Biochemist: One valine of our target, arsenate reductase, meets the binder through both its side chain and its backbone. The binder is a helical miniprotein of 75 residues.

The target sequence is: MLIYGLKNCDKCRAARKVLQSAEFVDIREVPLSVTALAKLIETYGDAIVNKKSTTWRSLPEIDRQLPLIELLQAYPALMKRPIIKDQNGNFSVGWTAQIIEKFQSF

The starting binder is: QREELLREQRELQAAIAILVRREARVQEIFDELMRSGQMTPEVRRLERRMARIFNRMYRRLYRRLREVRQQLAQQ

Co-folded model of the target and the binder:
């Protein structure tokens, strides 16, 4: 099981406390593959982009108009976090009450 | 001039598609190693190196594709 995120993300820290055996991957050091990004974009659309982030607010307007795959390839910190990959290769996004309940029920 | 840019755009898109398929095959190998409990520190280091290599190739291709799109918009 893998947790993709940033070292300085509170939700990522919370997920790591619950999923202590999961490996953590910092997406600035080891980016998500384009195939993984494509699957996430297919499922979530632009909802996967954290438009409240400092990174989003600092973007040139032309970059905000990029296709999502190019935007997230160029600026990984824009992704909502954490992203959890289970042992079957399935992804979840965020650390919501529903996601927390799913992992705590085991 | 314009015809050359359109040809380059198609070639870049084809190259990206090939790269995506190759990355998908590599990722499936690492996913299988993870499912079978065979993710050693050395395999994990290789996975990270491969991810960086693919990322550099994507960055070059997507950067040039954006340049070509901008040049076509100026035509």
């Amino acid at each position: 099981m893998l947790i993709y995120g940033l070292k300085n993300c509170d939700k990522c820290r919370a997920a790591r406390k619950v999923l202590q055996s999961a490996e953590f991957v910092d997406i600035r050091e080891v980016p998500l593959s384009v195939t993984a990004l494509a699957k996430l974009i297919e499922t979530y659309g632009d909802a996967i982009v954290n438009k409240k982030s400092t990174t989003w607010r600092s973007l040139p307007e032309i970059d905000r108009q990029l296709p999502l795959i190019e935007l997230l390839q160029a600026y990984p910190a824009l992704m909502k976090r954490p992203i959890i990959k289970d042992q079957n290769g399935n992804f979840s996004v965020g650390w919501t009450a529903q996601i927390i309940e799913k992992f705590q029920s085991f | 001039q314009r015809e050359e840019l359109l040809r380059e755009q198609r070639e870049l898109q084809a190259a990206i598609a090939i790269l995506v398929r190759r990355e998908a095959r590599v990722q499936e190998i690492f996913d299988e190693l993870m499912r079978s409990g065979q993710m050693t520190p050395e395999v994990r280091r290789l996975e990270r190196r491969m991810a960086r290599i693919f990322n550099r190739m994507y960055r070059r291709l997507y950067r040039r594709l954006r340049e070509v799109r901008q040049q076509l918009a100026q035509q």

Structural biologist: That is target Val34. All the structures and binding effects here are predicted, and none is measured. Each mutant is compared with the parent, meaning the best design so far.

Biochemist: Binder Tyr62, on the second helix, rests against target Glu70. What is the expected outcome of Tyr62 to Met?

Structural biologist: Probably diminished binding, so Tyr62 stays. The mutant has no reliable pose, but the broad ring may offer a surface that flexible methionine cannot replace.

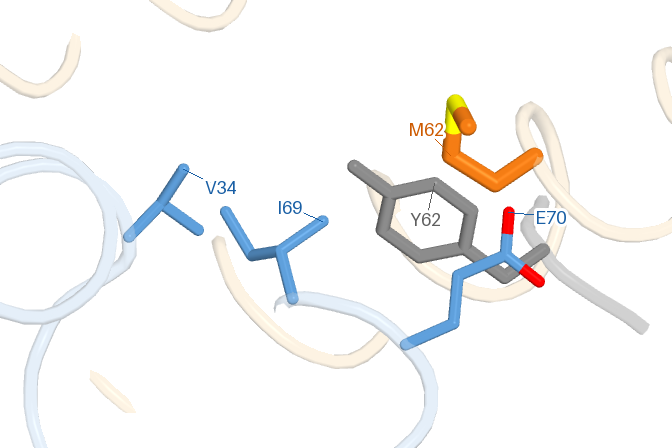
Binder Tyr62 to Met, with the old side chain gray, the new one orange, and target Val34, Ile69 and Glu70 blue. Each close-up shows one of several predicted models, with close polar atoms joined by dashes; the text goes by what most predictions agree on, which may be fewer bonds.

Biochemist: On the first helix, binder Glu23 touches target Ser33 and hydrogen-bonds to Val34's backbone, while binder Asp31 forms a salt bridge with target Lys85. Is Glu23 to Gln with Asp31 to Glu an upgrade?

Structural biologist: No, a large predicted downgrade, and the binder cannot be placed with confidence. Glutamine may accept the backbone hydrogen bond less well than a carboxylate, though either substitution could be responsible.

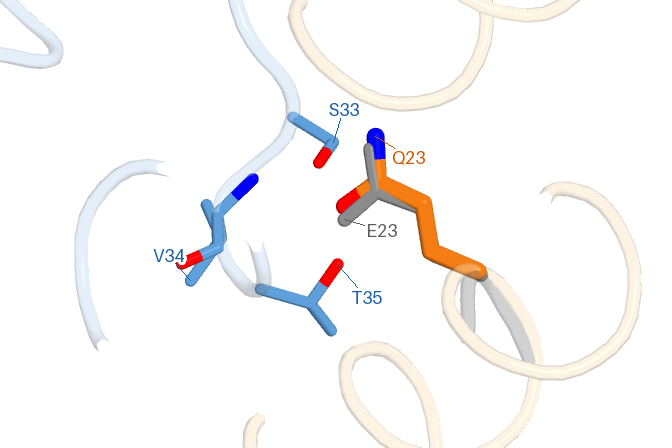
Binder Glu23 to Gln, laid onto the parent's pose beside target Ser33, Val34 and Thr35.

Biochemist: Binder Arg69 pairs with target Glu70. Would you expect Arg69 to Tyr, again with Glu23 to Gln, to loosen the hold?

Structural biologist: Yes, the modelled hold loosens greatly, leaving no dependable pose. Suspicion falls on the shared glutamine, but removing a salt bridge could also hurt.

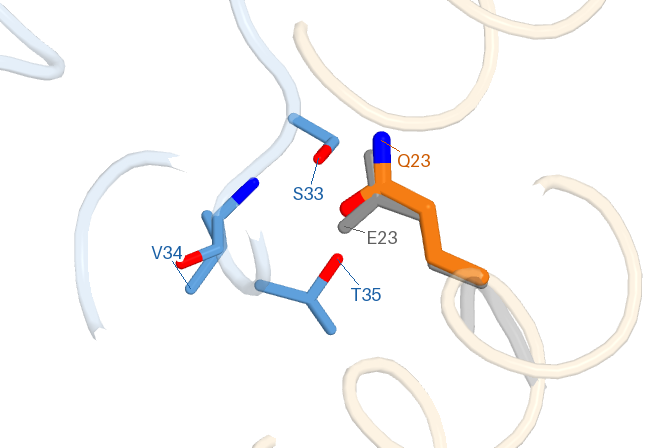
Binder Glu23 to Gln in this mutant, overlaid on the parent's pose near target Ser33, Val34 and Thr35.

Biochemist: Binder Tyr58, on the second helix, lies against target Val34 and Gln73. What should we expect from Tyr58 to Phe?

Structural biologist: Probably much improved binding, and this becomes the parent. The ring stays on Val34. Binder Glu23 gains packing against Val34 and a hydrogen bond to target Thr35, and binder Gln27 bonds to target Ser33. Removing the hydroxyl may spare the cost of burying a polar group and let the binder settle better.

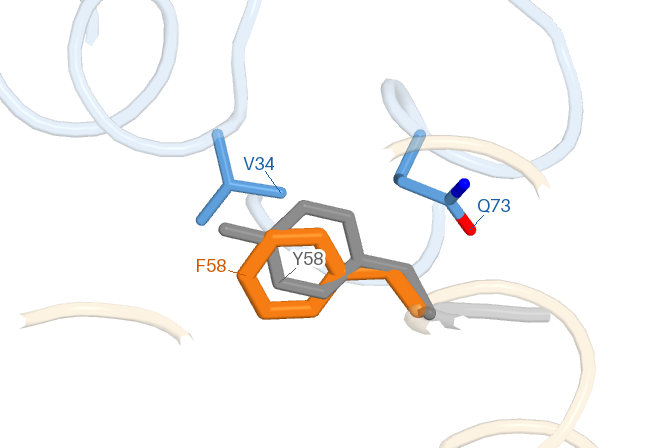
Binder Tyr58 to Phe, with target Val34 and Gln73.

Biochemist: With that ring on target Val34, is Phe58 to Ser an upgrade?

Structural biologist: No, a steep downgrade in the prediction. Serine hydrogen-bonds to target Gln73 but gives up Val34, and binder Gln27 and Arg59 each lose a hydrogen bond. A small polar group apparently cannot replace the hydrophobic cover.

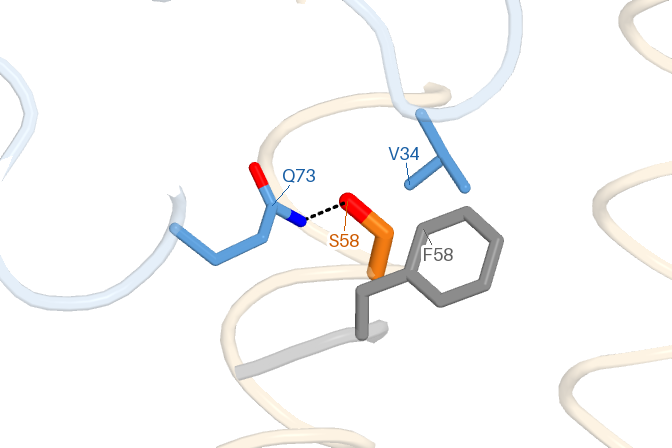
Binder Phe58 to Ser, with target Val34 and Gln73.

Biochemist: Binder Tyr62 still leans on target Glu70. Would Tyr62 to Ile loosen the hold?

Structural biologist: Yes, it is predicted to loosen sharply. No trustworthy pose emerges, but together with methionine this suggests that hydrophobicity alone is insufficient here.

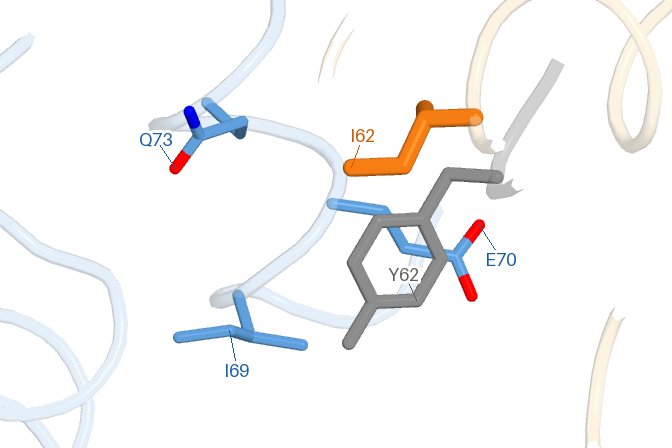
Binder Tyr62 to Ile, with target Ile69, Glu70 and Gln73.

Biochemist: Binder Phe58 covers target Val34, and binder Arg66 touches target Leu66 while pairing with Glu70. What is the likely outcome of Phe58 to Leu with Arg66 to Met?

Structural biologist: Probably greatly diminished binding, with the placement uncertain. The mutant sacrifices both an aromatic ring and a charge, and their costs cannot be separated.

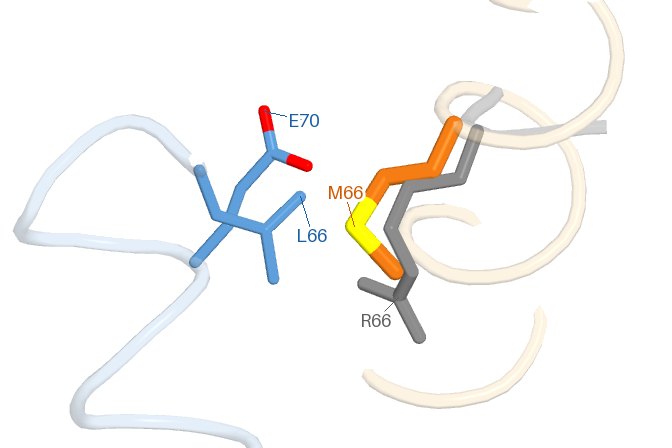
Binder Arg66 to Met, laid onto the parent's pose beside target Leu66 and Glu70.

Biochemist: Binder Glu11, on the first helix, has no lasting target contact. Is Glu11 to Arg an upgrade?

Structural biologist: No, more of a predicted sidegrade, so the parent stays. Arginine finds no steady partner either, presumably because the position is too far from the interface.

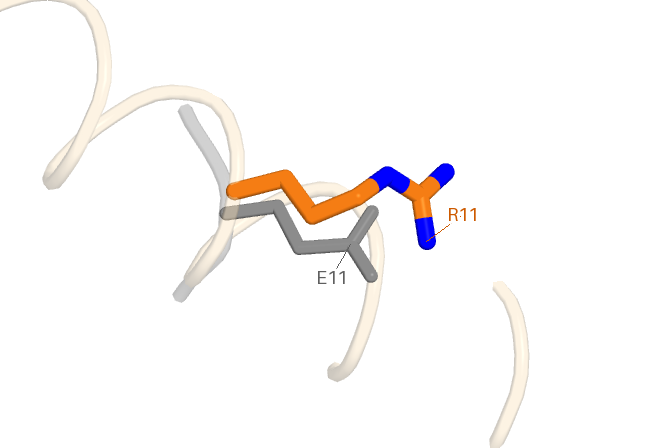
Binder Glu11 to Arg, with no target residue near enough to draw.

Biochemist: Binder Asn55 touches target Pro31 and makes a backbone hydrogen bond to Gln73, while binder Met57 has no steady contact. Would Asn55 to Pro with Met57 to Leu loosen the hold?

Structural biologist: Yes, the computed hold is far weaker. Proline keeps the Pro31 contact without the hydrogen bond, leucine stays unengaged, and binder Gln27, Arg44 and Arg48 lose contacts. Proline plausibly distorts the second helix, although its effect is not isolated.

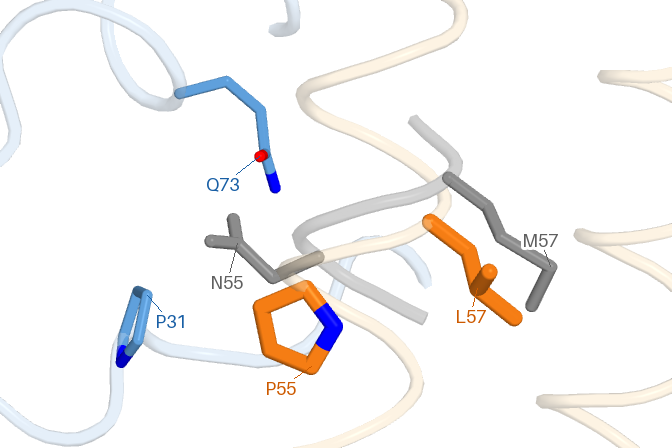
Binder Asn55 to Pro and Met57 to Leu, with target Pro31 and Gln73.

Biochemist: Binder Ala24 just grazes target Thr35. What do you expect of Ala24 to Ile?

Structural biologist: Probably much weaker binding. Isoleucine also only brushes Thr35, and binder Gln27 loses its bond to target Ser33. Those small changes do not explain so large a drop.

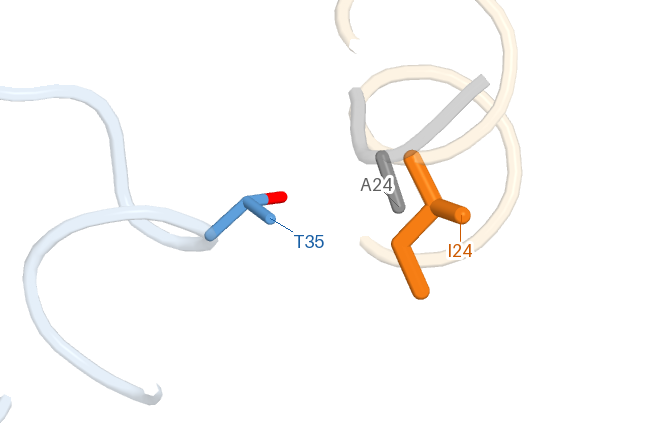
Binder Ala24 to Ile, with target Thr35.

Biochemist: Binder Glu23 nestles against target Ser33 and Val34, hydrogen-bonding to the backbone of Val34 and Thr35 and to Thr35's side chain. Is Glu23 to Met an upgrade?

Structural biologist: No, a major predicted downgrade. Methionine touches Val34 and Thr35 but makes none of those bonds. The pose shifts, and despite some new contacts, binder Arg44 parts from the target's own Glu23, and binder Arg48 from target Val30. The carboxylate seems to anchor the binder.

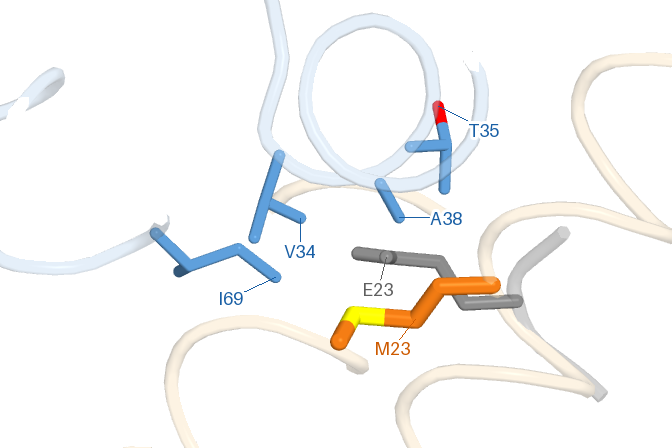
Binder Glu23 to Met, with the parent laid onto the new pose near target Val34, Thr35, Ala38 and Ile69.

Biochemist: Binder Arg59 lies along target Gln73 and bonds to the backbone of Gln73 and Ala74. Would Arg59 to His loosen the hold?

Structural biologist: No, the predicted hold is about unchanged, and the parent stays. Histidine scarcely reaches Gln73, so arginine's bonds may bring little net benefit.

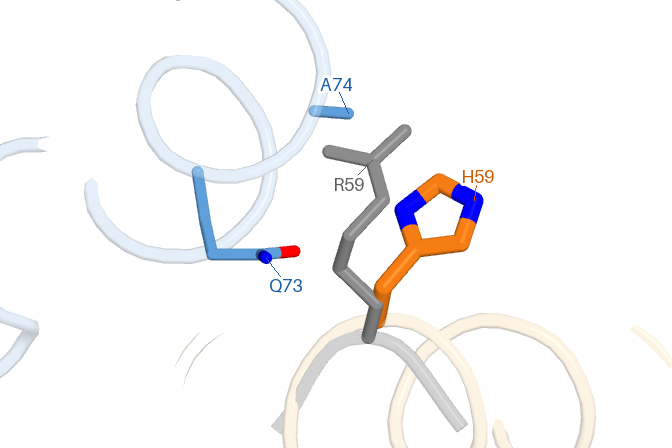
Binder Arg59 to His, with target Gln73 and Ala74.

Biochemist: Binder Arg48, on the second helix, pairs with target Glu23 and touches Val30. What is the expected outcome of Arg48 to Met?

Structural biologist: Probably unchanged binding, so it is not kept. Methionine meets target Val25 and Val30, and binder Arg52 also reaches Val30. The added packing may roughly repay the lost salt bridge.

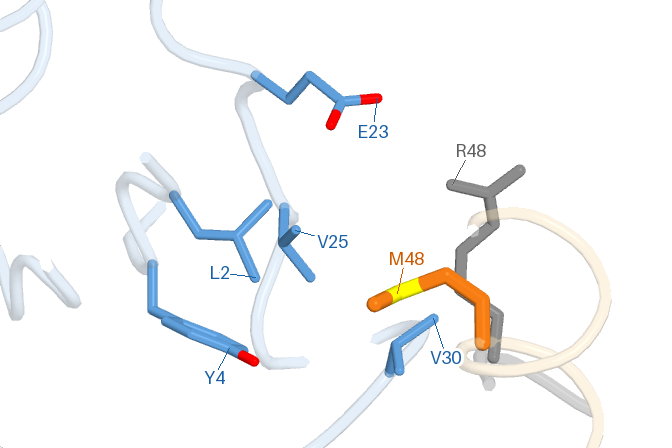
Binder Arg48 to Met, with target Leu2, Tyr4, Glu23, Val25 and Val30.

Biochemist: Binder Gln27 bonds to target Ser33, and binder Arg44 touches target Leu2 while pairing with target Glu23. Is Gln27 to Arg with Arg44 to Leu an upgrade?

Structural biologist: No, a large computed downgrade. Arg27 sits near the like charge of target Lys85. Leu44 touches target Glu23 without a salt bridge, and binder Arg66 loses its bridge to target Glu70. Repulsion and lost pairing probably both contribute.

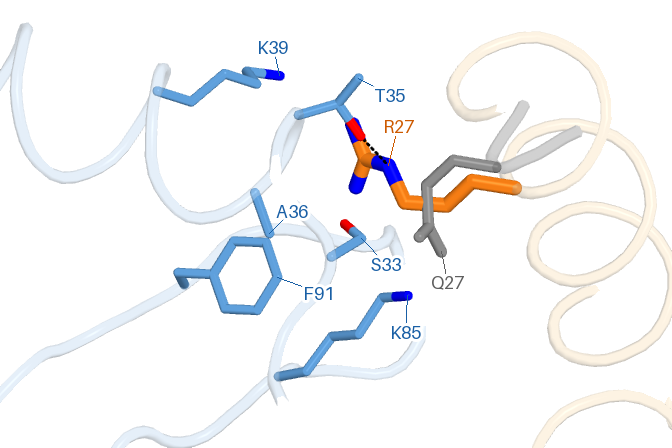
Binder Gln27 to Arg, with target residues including Ser33, Thr35, Lys39 and Lys85.

Biochemist: Binder Arg59 still bonds to the target backbone at Gln73 and Ala74. Would Arg59 to Ser loosen the hold?

Structural biologist: No, it tightens the modelled hold, and this becomes the parent. Serine hydrogen-bonds to Gln73. It may secure a contact that histidine misses, without the cost of immobilizing a long arginine.

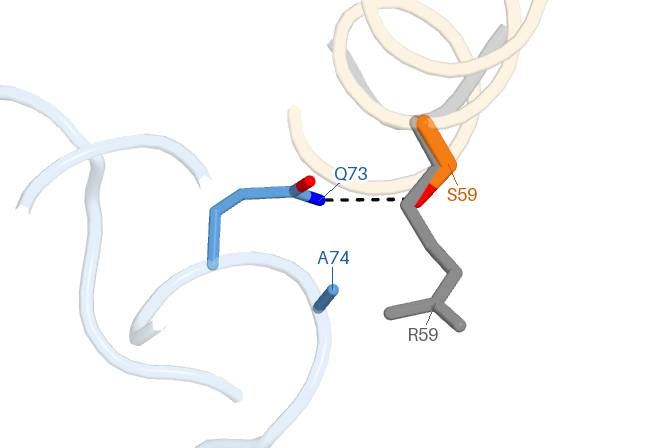
Binder Arg59 to Ser, with target Gln73 and Ala74.

Biochemist: In this parent, binder Gln27 bonds to target Ser33 and binder Arg48 touches target Val30. What should come of Gln27 to Val with Arg48 to Phe?

Structural biologist: Probably improved binding, and both are carried forward. Val27 rests on target Thr35, while Phe48 spans target Leu2, Val25 and Val30. The ring plausibly suits that hydrophobic patch, but methionine there was neutral, and neither substitution can take the credit alone.

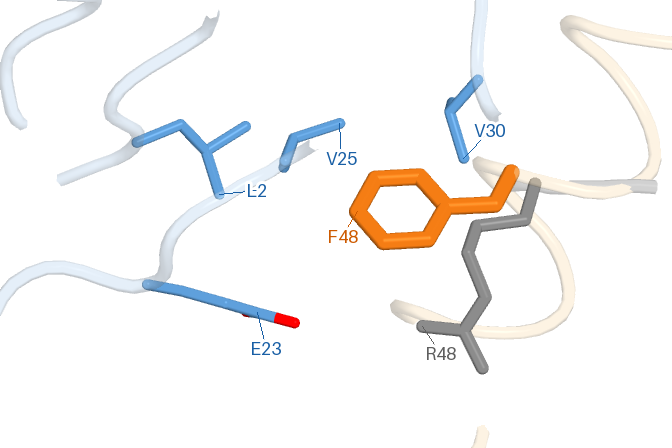
Binder Arg48 to Phe, with target Leu2, Glu23, Val25 and Val30.

Biochemist: Binder Tyr62 now lies against target Glu70 and Gln73. Is Tyr62 to Glu an upgrade?

Structural biologist: No, a predicted downgrade. Glutamate bonds to Gln73 but puts negative charge against Glu70, and binder Asn55, Phe58 and Ser59 lose their Gln73 contacts. Repulsion likely compounds the loss of the ring.

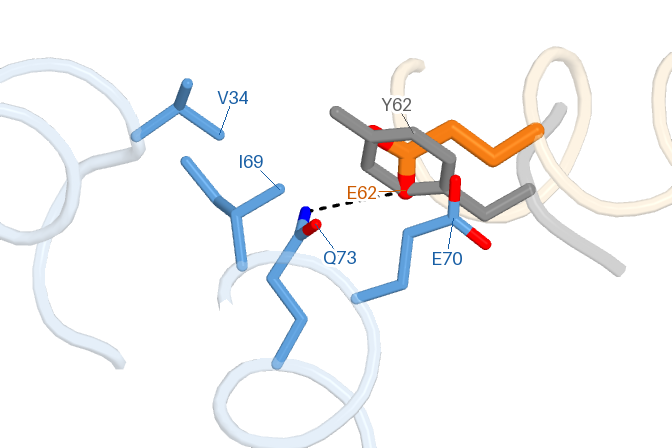
Binder Tyr62 to Glu, with target Val34, Ile69, Glu70 and Gln73.

Biochemist: Which design ranks best overall?

Structural biologist: The one combining Gln27 to Val, Arg48 to Phe, Tyr58 to Phe and Arg59 to Ser. Its predicted binding is far better than the starting binder's, and its interface is modelled with confidence.

Its sequence is: QREELLREQRELQAAIAILVRREARVVEIFDELMRSGQMTPEVRRLEFRMARIFNRMFSRLYRRLREVRQQLAQQ

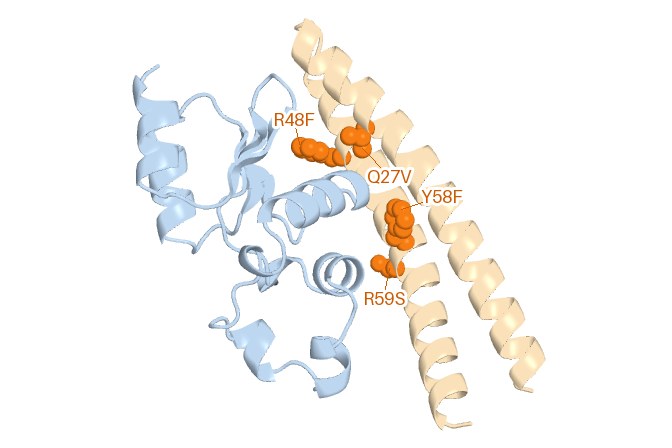
The whole complex, with the target pale blue, the binder pale orange, and side chains that differ from the start as orange spheres.

Biochemist: So what does this target want from a binder?

Structural biologist: The predictions favor glutamate at binder position 23, hydrogen-bonding to target Val34 and Thr35, along with phenylalanine at 58 over Val34 and tyrosine at 62 against target Glu70 and Gln73. They also favor a small, polar serine at 59 and, as a pair, valine at 27 and phenylalanine at 48 for nonpolar packing.

Around these, the best model keeps salt bridges from binder Asp31 to target Lys85, binder Arg44 to target Glu23, and binder Arg66 and Arg69 to target Glu70, though no mutant isolates their worth.

The predictions argue against removing the binder's carboxylate at 23 or its rings at 58 and 62, and against a bulky isoleucine at 24. Less directly, they warn against proline within the second helix and against like charges beside target Glu70 or Lys85.